# Minibinder design against endoribonuclease YbeY

Target, endoribonuclease YbeY from Myxococcota: MRANLKNTVSVSTRGGPFEGVSAAGVRRRAEKMLDHLGIRGVELSIGLVDDAAIHALNRSFRKKDKPTDVLAFPMLEELPETPGRKPKRGRKKGPAIGELTGLLGDVIISIETAERQAQENNRPLTSELTMLLAHGLLHLVGFDHLTDAEERAMTEATRDLEEAAAARAIAKTGERRPKSPAAAQARKR

Starting binder: MSEEEARRIRRRMRIKYELFKAHPDEEALIDLVEILAELGYPIEAENIEELREIVEEIMKKAEEEEE

Predicted structure:
């Protein structure tokens, strides 16, 4: 894999339209999360769905006959080493997280459940979706919370991803900057 | 393709099929077609109605084999 390959993030919607939800915004936040993790050249699939759709998935794949907020379906053959998880001796070592290639998997988020949780937590829907997206993405790359060490690592990583996704882009000037006055005028914000 | 890789792709096929059953729109159908093509199913159709029939037949057979 070439180090300068970009990630491919696809976002689909089922059971919408959903007020206040931007597929492009979700894609951009996921891209920032992948960049923060040092991941290049992977594919990530995000599904924004209603309760009915995620209920069916939860029943079919988790044997729980109820909706949920987020489901993650990993596609990686070998999971990377992650903080808080002890490697197993005598088994093949997983790749570094920055060496991942291919399809990470699917993150499926119920917008309807996210709306209820956002209201219950007195925060914007965008913040709730960003947290759920971060949580689902971390599951795709091998984070878990079965032990206290894993839970602490995942909680910290989730917060880091939320911050990275919310960060505003700061324009870089330098070698790529055009020298014309018109280009300098266009870069003023 | 390895047997483990094929198993993961078939699981993803099942995920997409559940989403399609919940909301059987054209976008969901196309998502499913892409995974079926990755698994090597020959899918050629002249219109969306024919495509749906082919996909549903494939999925019925796949469910019978996975048990």
């Amino acid at each position: 894999m070439r180090a300068n390959l970009k990630n491919t993030v696809s976002v689909s919607t089922r059971g919408g339209p959903f007020e206040g939800v931007s597929a492009a915004g979700v894609r951009r936040r996921a891209e920032k999360m992948l960049d923060h993790l040092g991941i290049r050249g992977v594919e990530l699939s995000i599904g924004l769905v209603d309760d009915a759709a995620i209920h069916a998935l939860n029943r079919s794949f988790r044997k729980k006959d109820k909706p949920t907020d987020v489901l993650a379906f990993p596609m990686l053959e070998e999971l990377p080493e992650t903080p808080g998880r002890k490697p197993k001796r005598g088994r093949k070592k997983g790749p570094a997280i920055g060496e991942l290639t291919g399809l990470l998997g699917d993150v499926i988020i119920s917008i309807e459940t996210a709306e209820r949780q956002a209201q219950e937590n007195n925060r914007p829907l965008t913040s709730e979706l960003t947290m759920l997206l971060a949580h689902g993405l971390l599951h795709l790359v091998g984070f878990d919370h079965l032990t206290d060490a894993e839970e602490r690592a995942m909680t910290e990583a989730t917060r880091d991803l939320e911050e990275a996704a919310a960060a505003r882009a700061i324009a870089k000037t330098g070698e790529r900057r055009p020298k014309s006055p018109a280009a300098a005028q266009a870069r003023k914000r | 393709m390895s047997e483990e890789e094929a198993r993961r792709i078939r699981r993803r096929m099942r995920i997409k099929y559940e989403l399609f059953k919940a909301h059987p729109d054209e976008e969901a159908l196309i998502d499913l077609v892409e995974i079926l093509a990755e698994l090597g199913y020959p899918i050629e159709a002249e219109n969306i109605e024919e495509l749906r029939e082919i996909v549903e037949e494939i999925m019925k057979k796949a469910e019978e084999e996975e048990e």

All structures and outcomes here are computed predictions; none has been measured.

Round 1. With lysine in place of Arg12 and glutamine in place of Glu18, the binder is predicted to bind worse than the starting design, which remains the current lead. Arg12 forms a salt bridge with target Asp106 and rests against target Met75 and Leu103, whereas the lysine only grazes all three. Gln18 keeps the glutamate's contacts, so position 12 is the likelier cause.

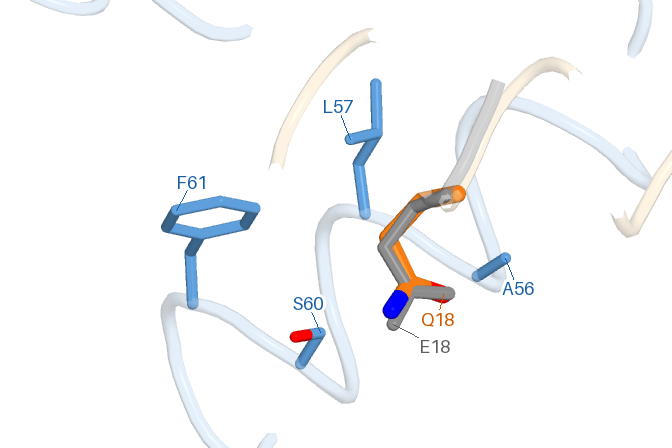
Glutamine in place of Glu18 near target Leu57 and Ser60, with the old side chain gray, the new one orange and target residues blue. Each close-up shows one of several predicted models, with close polar atoms joined by dashes; the text counts only contacts that most of the models share.

Round 2. Arginine in place of Glu18 and lysine in place of Leu19 are strongly disfavored by the calculation. Both original residues lie against target Leu57, a hydrophobic surface that may tolerate added positive charge poorly. The variant cannot be placed reliably, so its contacts are unknown.

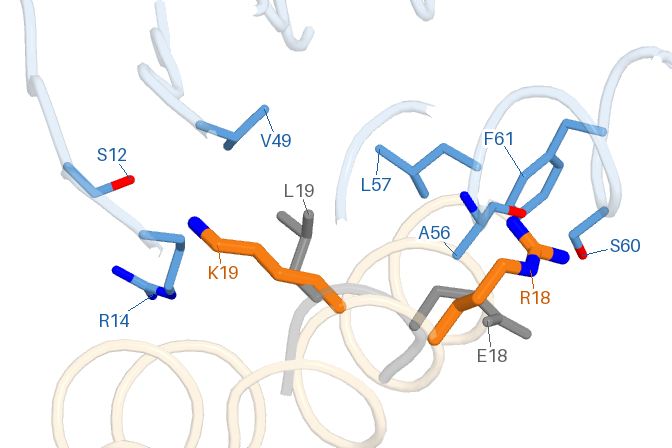
Arginine in place of Glu18 and lysine in place of Leu19, overlaid on the earlier pose near target Leu57 and Ser60.

Round 3. Leucine in place of Glu18, with valine in place of Leu19, is predicted to bind far worse. Leu18 keeps target Leu57 but trades Ser60 for Phe61, while Val19 leaves Leu57 for target Arg14. The shorter, branched valine may fit this patch poorly, and it is also less suited to a helix.

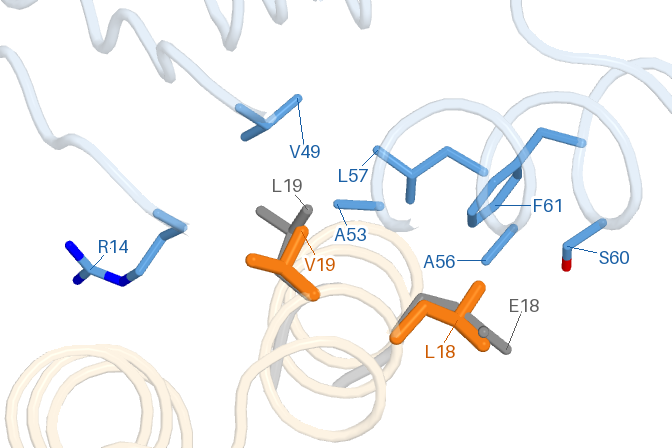
Leucine in place of Glu18 and valine in place of Leu19, with target Arg14, Leu57 and Phe61.

Round 4. The calculation strongly disfavors phenylalanine in place of Arg8 together with tryptophan in place of Asp25. In the current lead, Arg8 lies along target Met75 and Glu77, and the loop residue Asp25 hardly reaches target Arg14. No dependable pose emerges, so contacts cannot explain the result.

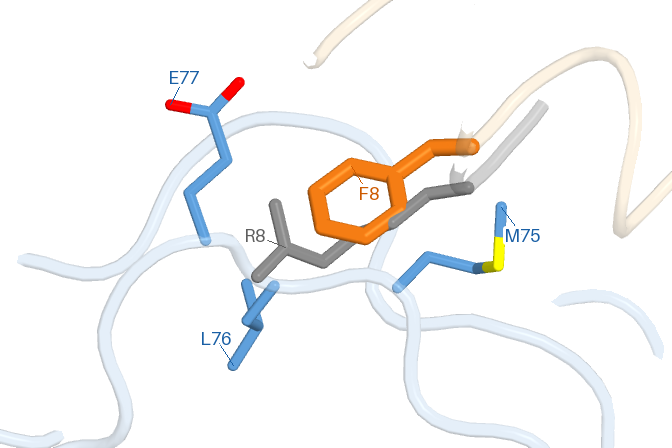
Phenylalanine in place of Arg8, beside target Met75, Leu76 and Glu77.

Round 5. Histidine in place of Arg8 and tryptophan in place of Asp31 are disfavored. His8 hydrogen-bonds to the backbone of target Met75 but gives up Glu77. Trp31 lies against target Ser12 and Arg14 without the aspartate's salt bridge to that arginine. Binder Asp25 picks up such a bridge, apparently without making up the loss.

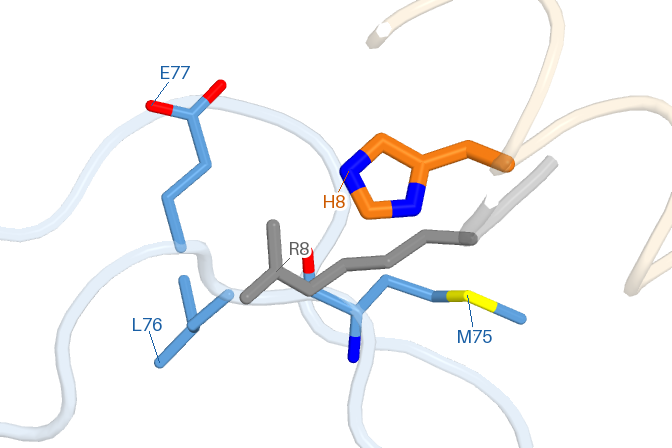
Histidine in place of Arg8, beside target Met75, Leu76 and Glu77.

Round 6. With lysine in place of Glu5 and tyrosine in place of Arg8, predicted binding is worse. Lys5 removes a like-charge pairing with target Glu77 but finds no steady partner. Tyr8 keeps target Met75 and exchanges Glu77 for Leu103. Arginine may suit that acidic stretch of loop better than a ring does.

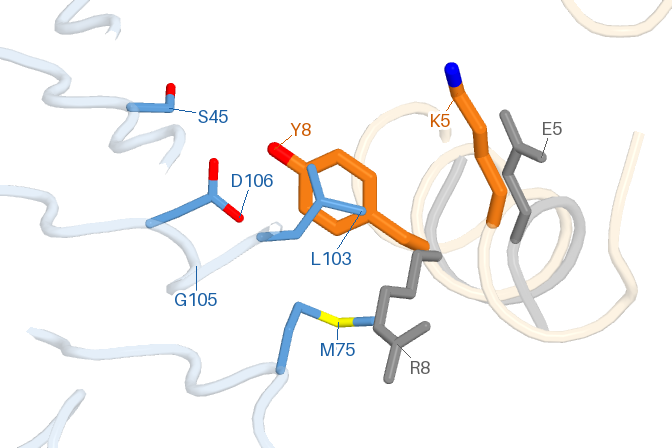
Tyrosine in place of Arg8 and lysine in place of Glu5, with target Met75 and Leu103 and the old binder overlaid on the new pose.

Round 7. Asparagine in place of Glu5, with tryptophan in place of Ala28, is predicted to bind much worse. Asn5 only brushes target Glu77, and Trp28 touches target Arg14 just as the alanine does. The contacts leave the large drop unexplained, though crowding around that arginine is possible.

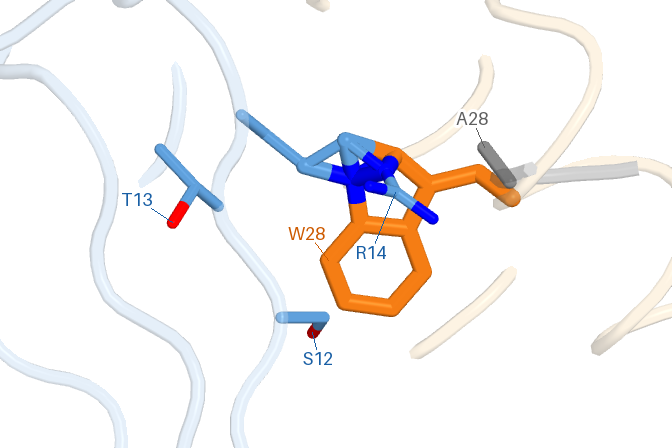
Tryptophan in place of Ala28, near target Ser12, Thr13 and Arg14.

Round 8. The calculation disfavors arginine in place of Glu5 combined with tyrosine in place of Arg12. Arg5 makes no lasting contact. Tyr12 still covers target Met75 and Leu103, but offers Asp106 a hydrogen bond instead of a salt bridge, which may be part of the cost.

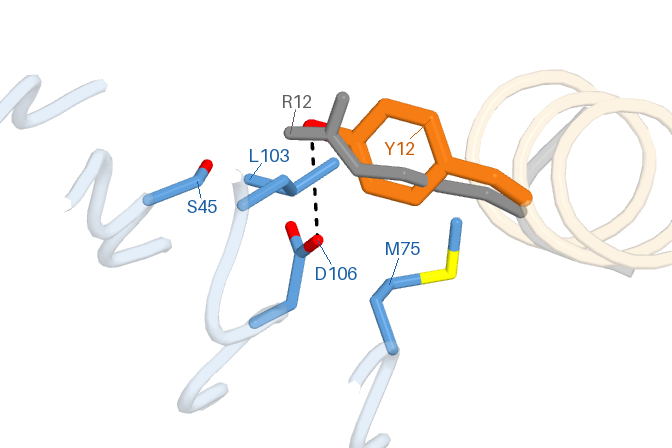
Tyrosine in place of Arg12, among target Met75, Leu103 and Asp106.

Round 9. Tryptophan in place of Ile9 and phenylalanine in place of Arg12 leave predicted binding about unchanged, and the starting design stays the current lead. Phe12 loses the salt bridge to target Asp106, but both rings rest on target Met75 and Leu103, whereas Ile9 scarcely reaches Met75. Added hydrophobic contact plausibly offsets the lost charge pair.

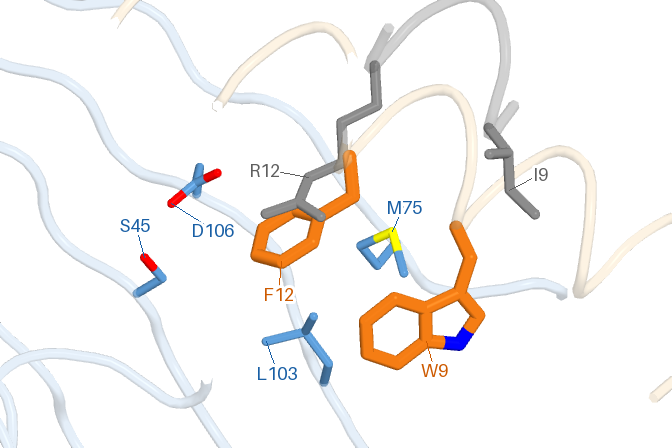
Tryptophan in place of Ile9 and phenylalanine in place of Arg12, with target Met75, Leu103 and Asp106.

Round 10. With leucine in place of Arg11 and glutamate in place of Asp31, the binder is predicted to bind better and becomes the current lead. Leu11 keeps target Phe61 and adds Met75, two nonpolar partners that suit it. Glu31 preserves the salt bridge to target Arg14 with a longer reach. Elsewhere, binder Arg12 gains a bridge to target Glu43, Ile15 meets target Asp106, and Lys16 hydrogen-bonds to target Ser45. Either change, or both, could be responsible.

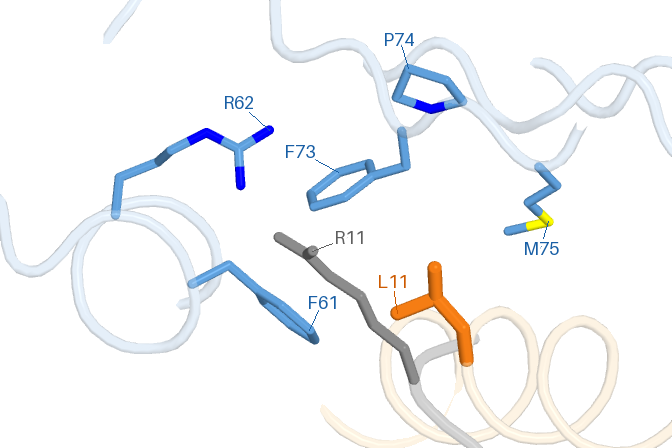
Leucine in place of Arg11, near target Phe61, Phe73 and Met75.

Round 11. Phenylalanine in place of Leu11 and glutamine in place of His23 are heavily disfavored. Gln23 hydrogen-bonds to the backbone of target Gly15 but loses the histidine's bond to target Asp50. Phe11 adds target Phe73, yet binder Arg8, Arg12 and Ile15 lose target Met75, Glu43 and Leu57, respectively. The larger ring may shift the binder's first helix.

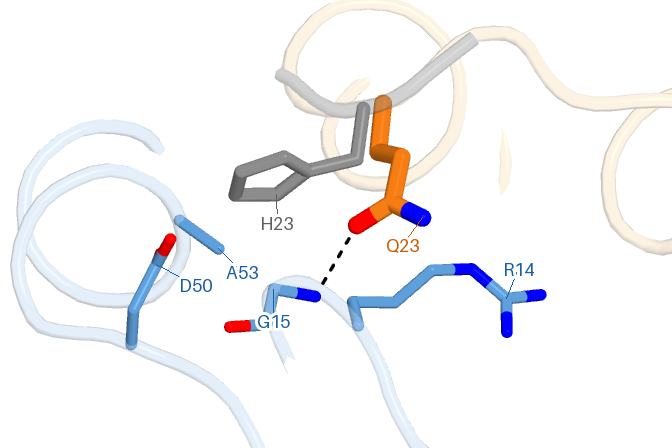
Glutamine in place of His23, beside target Arg14, Gly15 and Asp50.

Round 12. The calculation favors valine in place of Ala22 with glycine in place of Ala28, and both changes join the current lead. Val22 extends the alanine's contact with target Ala53 to Ala52, while Gly28 nearly withdraws from target Arg14. The gain could reflect fuller coverage of the target helix, more room for the arginine, or both.

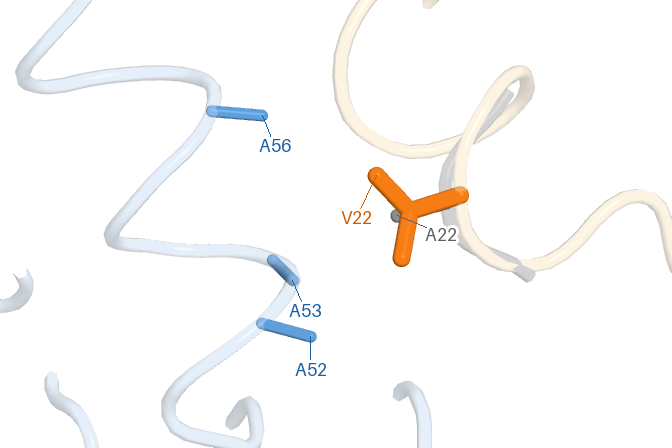
Valine in place of Ala22, near target Ala52, Ala53 and Ala56.

Round 13. Valine in place of Ile15, with tyrosine in place of Gly28, is predicted to bind worse. Val15 retains target Leu57, Phe61 and Phe73 but no longer reaches Asp106. Tyr28 leans on target Arg14 and hydrogen-bonds to the backbone of target Thr13. Looser filling at position 15 or bulk at 28 may outweigh that bond.

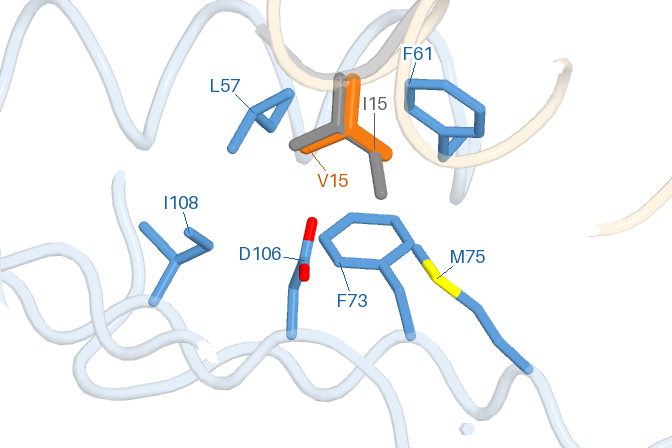
Valine in place of Ile15, among target Leu57, Phe61, Phe73 and Asp106.

Round 14. Tryptophan in place of Leu11 and histidine in place of Glu31 are disfavored. His31 forfeits the salt bridge to target Arg14 and only skims target Ser12. Trp11 has the same partners as the leucine, but binder Ile15 loses target Leu57 and Asp106, again suggesting that a ring here displaces its neighbor.

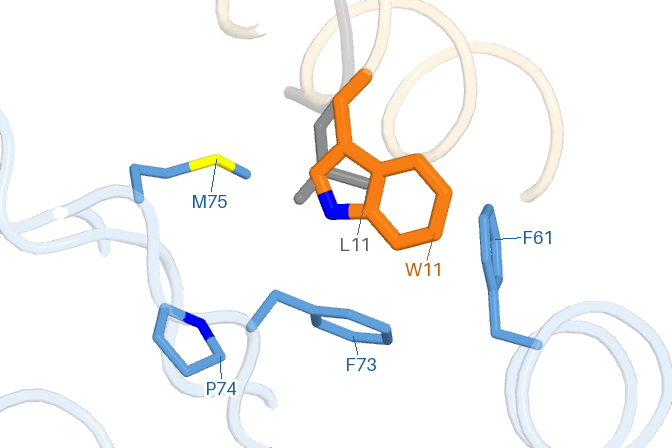
Tryptophan in place of Leu11, near target Phe61, Phe73 and Met75.

Round 15. With glutamate in place of Gly28 and tryptophan in place of Glu31, predicted binding is far worse. The salt bridge to target Arg14 passes to Glu28, and Trp31 has no stable partner. Binder Ile15 loses target Leu57, and Lys16 loses its bond to target Ser45. Relocating the acid may preserve the charge pair at the expense of the first helix's fit.

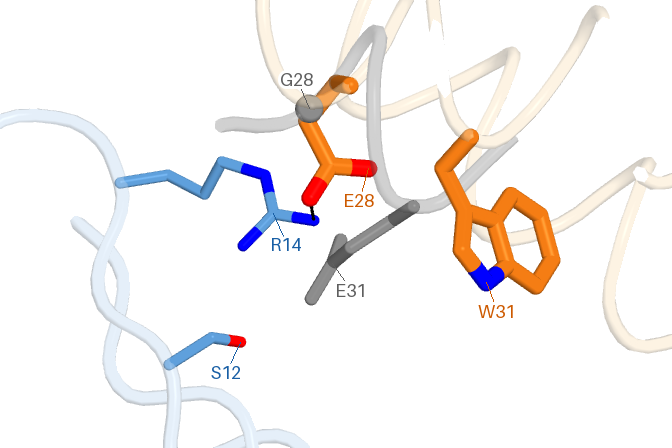
Glutamate in place of Gly28 and tryptophan in place of Glu31, with target Ser12 and Arg14.

Round 16. The calculation strongly disfavors valine in place of Leu11 plus aspartate in place of His23. Val11 holds target Met75 but loses Phe61. Asp23 makes a backbone hydrogen bond with target Arg14 but gives up target Gly15 and Asp50, the latter perhaps through repulsion between acids.

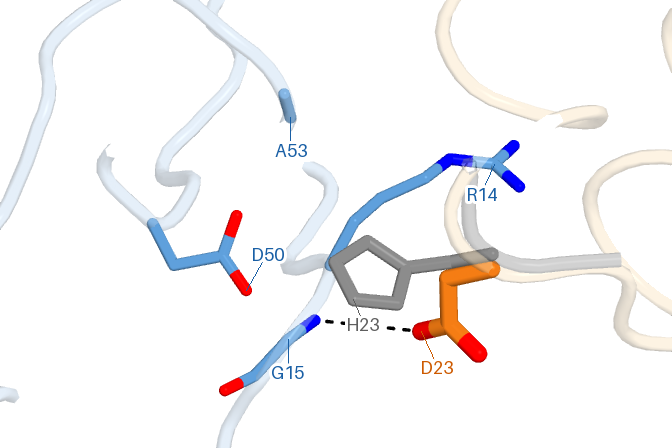
Aspartate in place of His23, beside target Arg14, Gly15 and Asp50.

Round 17. Arginine in place of Glu4, with lysine in place of Leu19, is predicted to bind worse. Arg4 largely loses the glutamate's contact with target Glu77, and Lys19 keeps target Leu57 but not Ala53. The links from binder Arg12 to target Asp106 and from binder Lys16 to target Ser45 also disappear. As in round 2, lysine seems a poor match for this nonpolar patch.

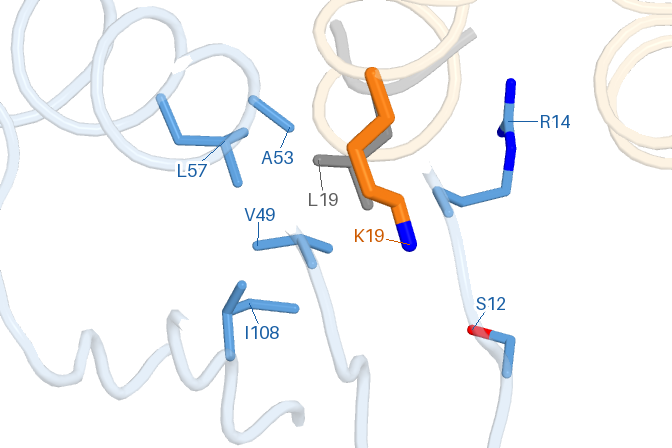
Lysine in place of Leu19, near target Val49, Ala53 and Leu57.

The best design comes from round 12 and carries leucine in place of Arg11, valine in place of Ala22, glycine in place of Ala28 and glutamate in place of Asp31. It is predicted to bind far better than the start, and its interface is modelled with confidence.

Final binder: MSEEEARRIRLRMRIKYELFKVHPDEEGLIELVEILAELGYPIEAENIEELREIVEEIMKKAEEEEE

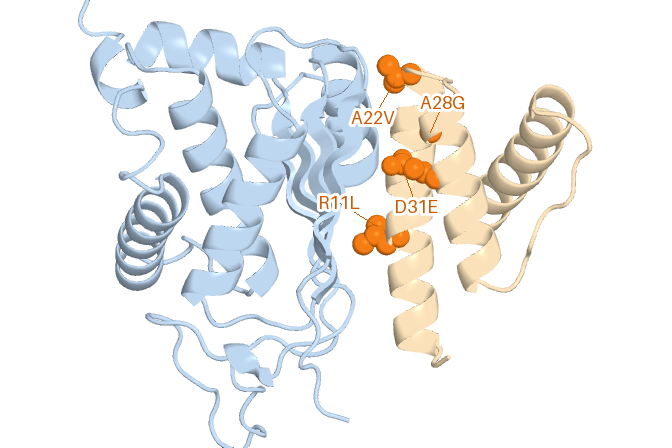
The final complex, with the target pale blue, the binder pale orange and side chains that differ from the start as orange spheres.

Because every round pairs two changes, preferences at single positions are inferences. On the binder's first helix, the predictions favor an aliphatic face: Leu11 against target Phe61 and Met75, Ile15 against Leu57, Phe61 and Phe73, Leu19 against Ala53 and Leu57, and Val22 against Ala52 and Ala53.

Around that face they favor matched polar groups. Binder Arg8 lies along target Met75 and Glu77, Arg12 bridges target Glu43 and Asp106, Lys16 hydrogen-bonds to target Ser45, and His23 does so to target Asp50. On the second helix, acids at 27 and 31 pair with target Arg14, with a very small residue at 28.

The calculation disfavors designs with rings at binder positions 8, 11, 28 or 31, valine at 11, 15 or 19, lysine at 12 or 19, glutamate at 28, or glutamine or aspartate at 23. Aromatic residues at 9 and 12 together are tolerated, but bring no predicted gain.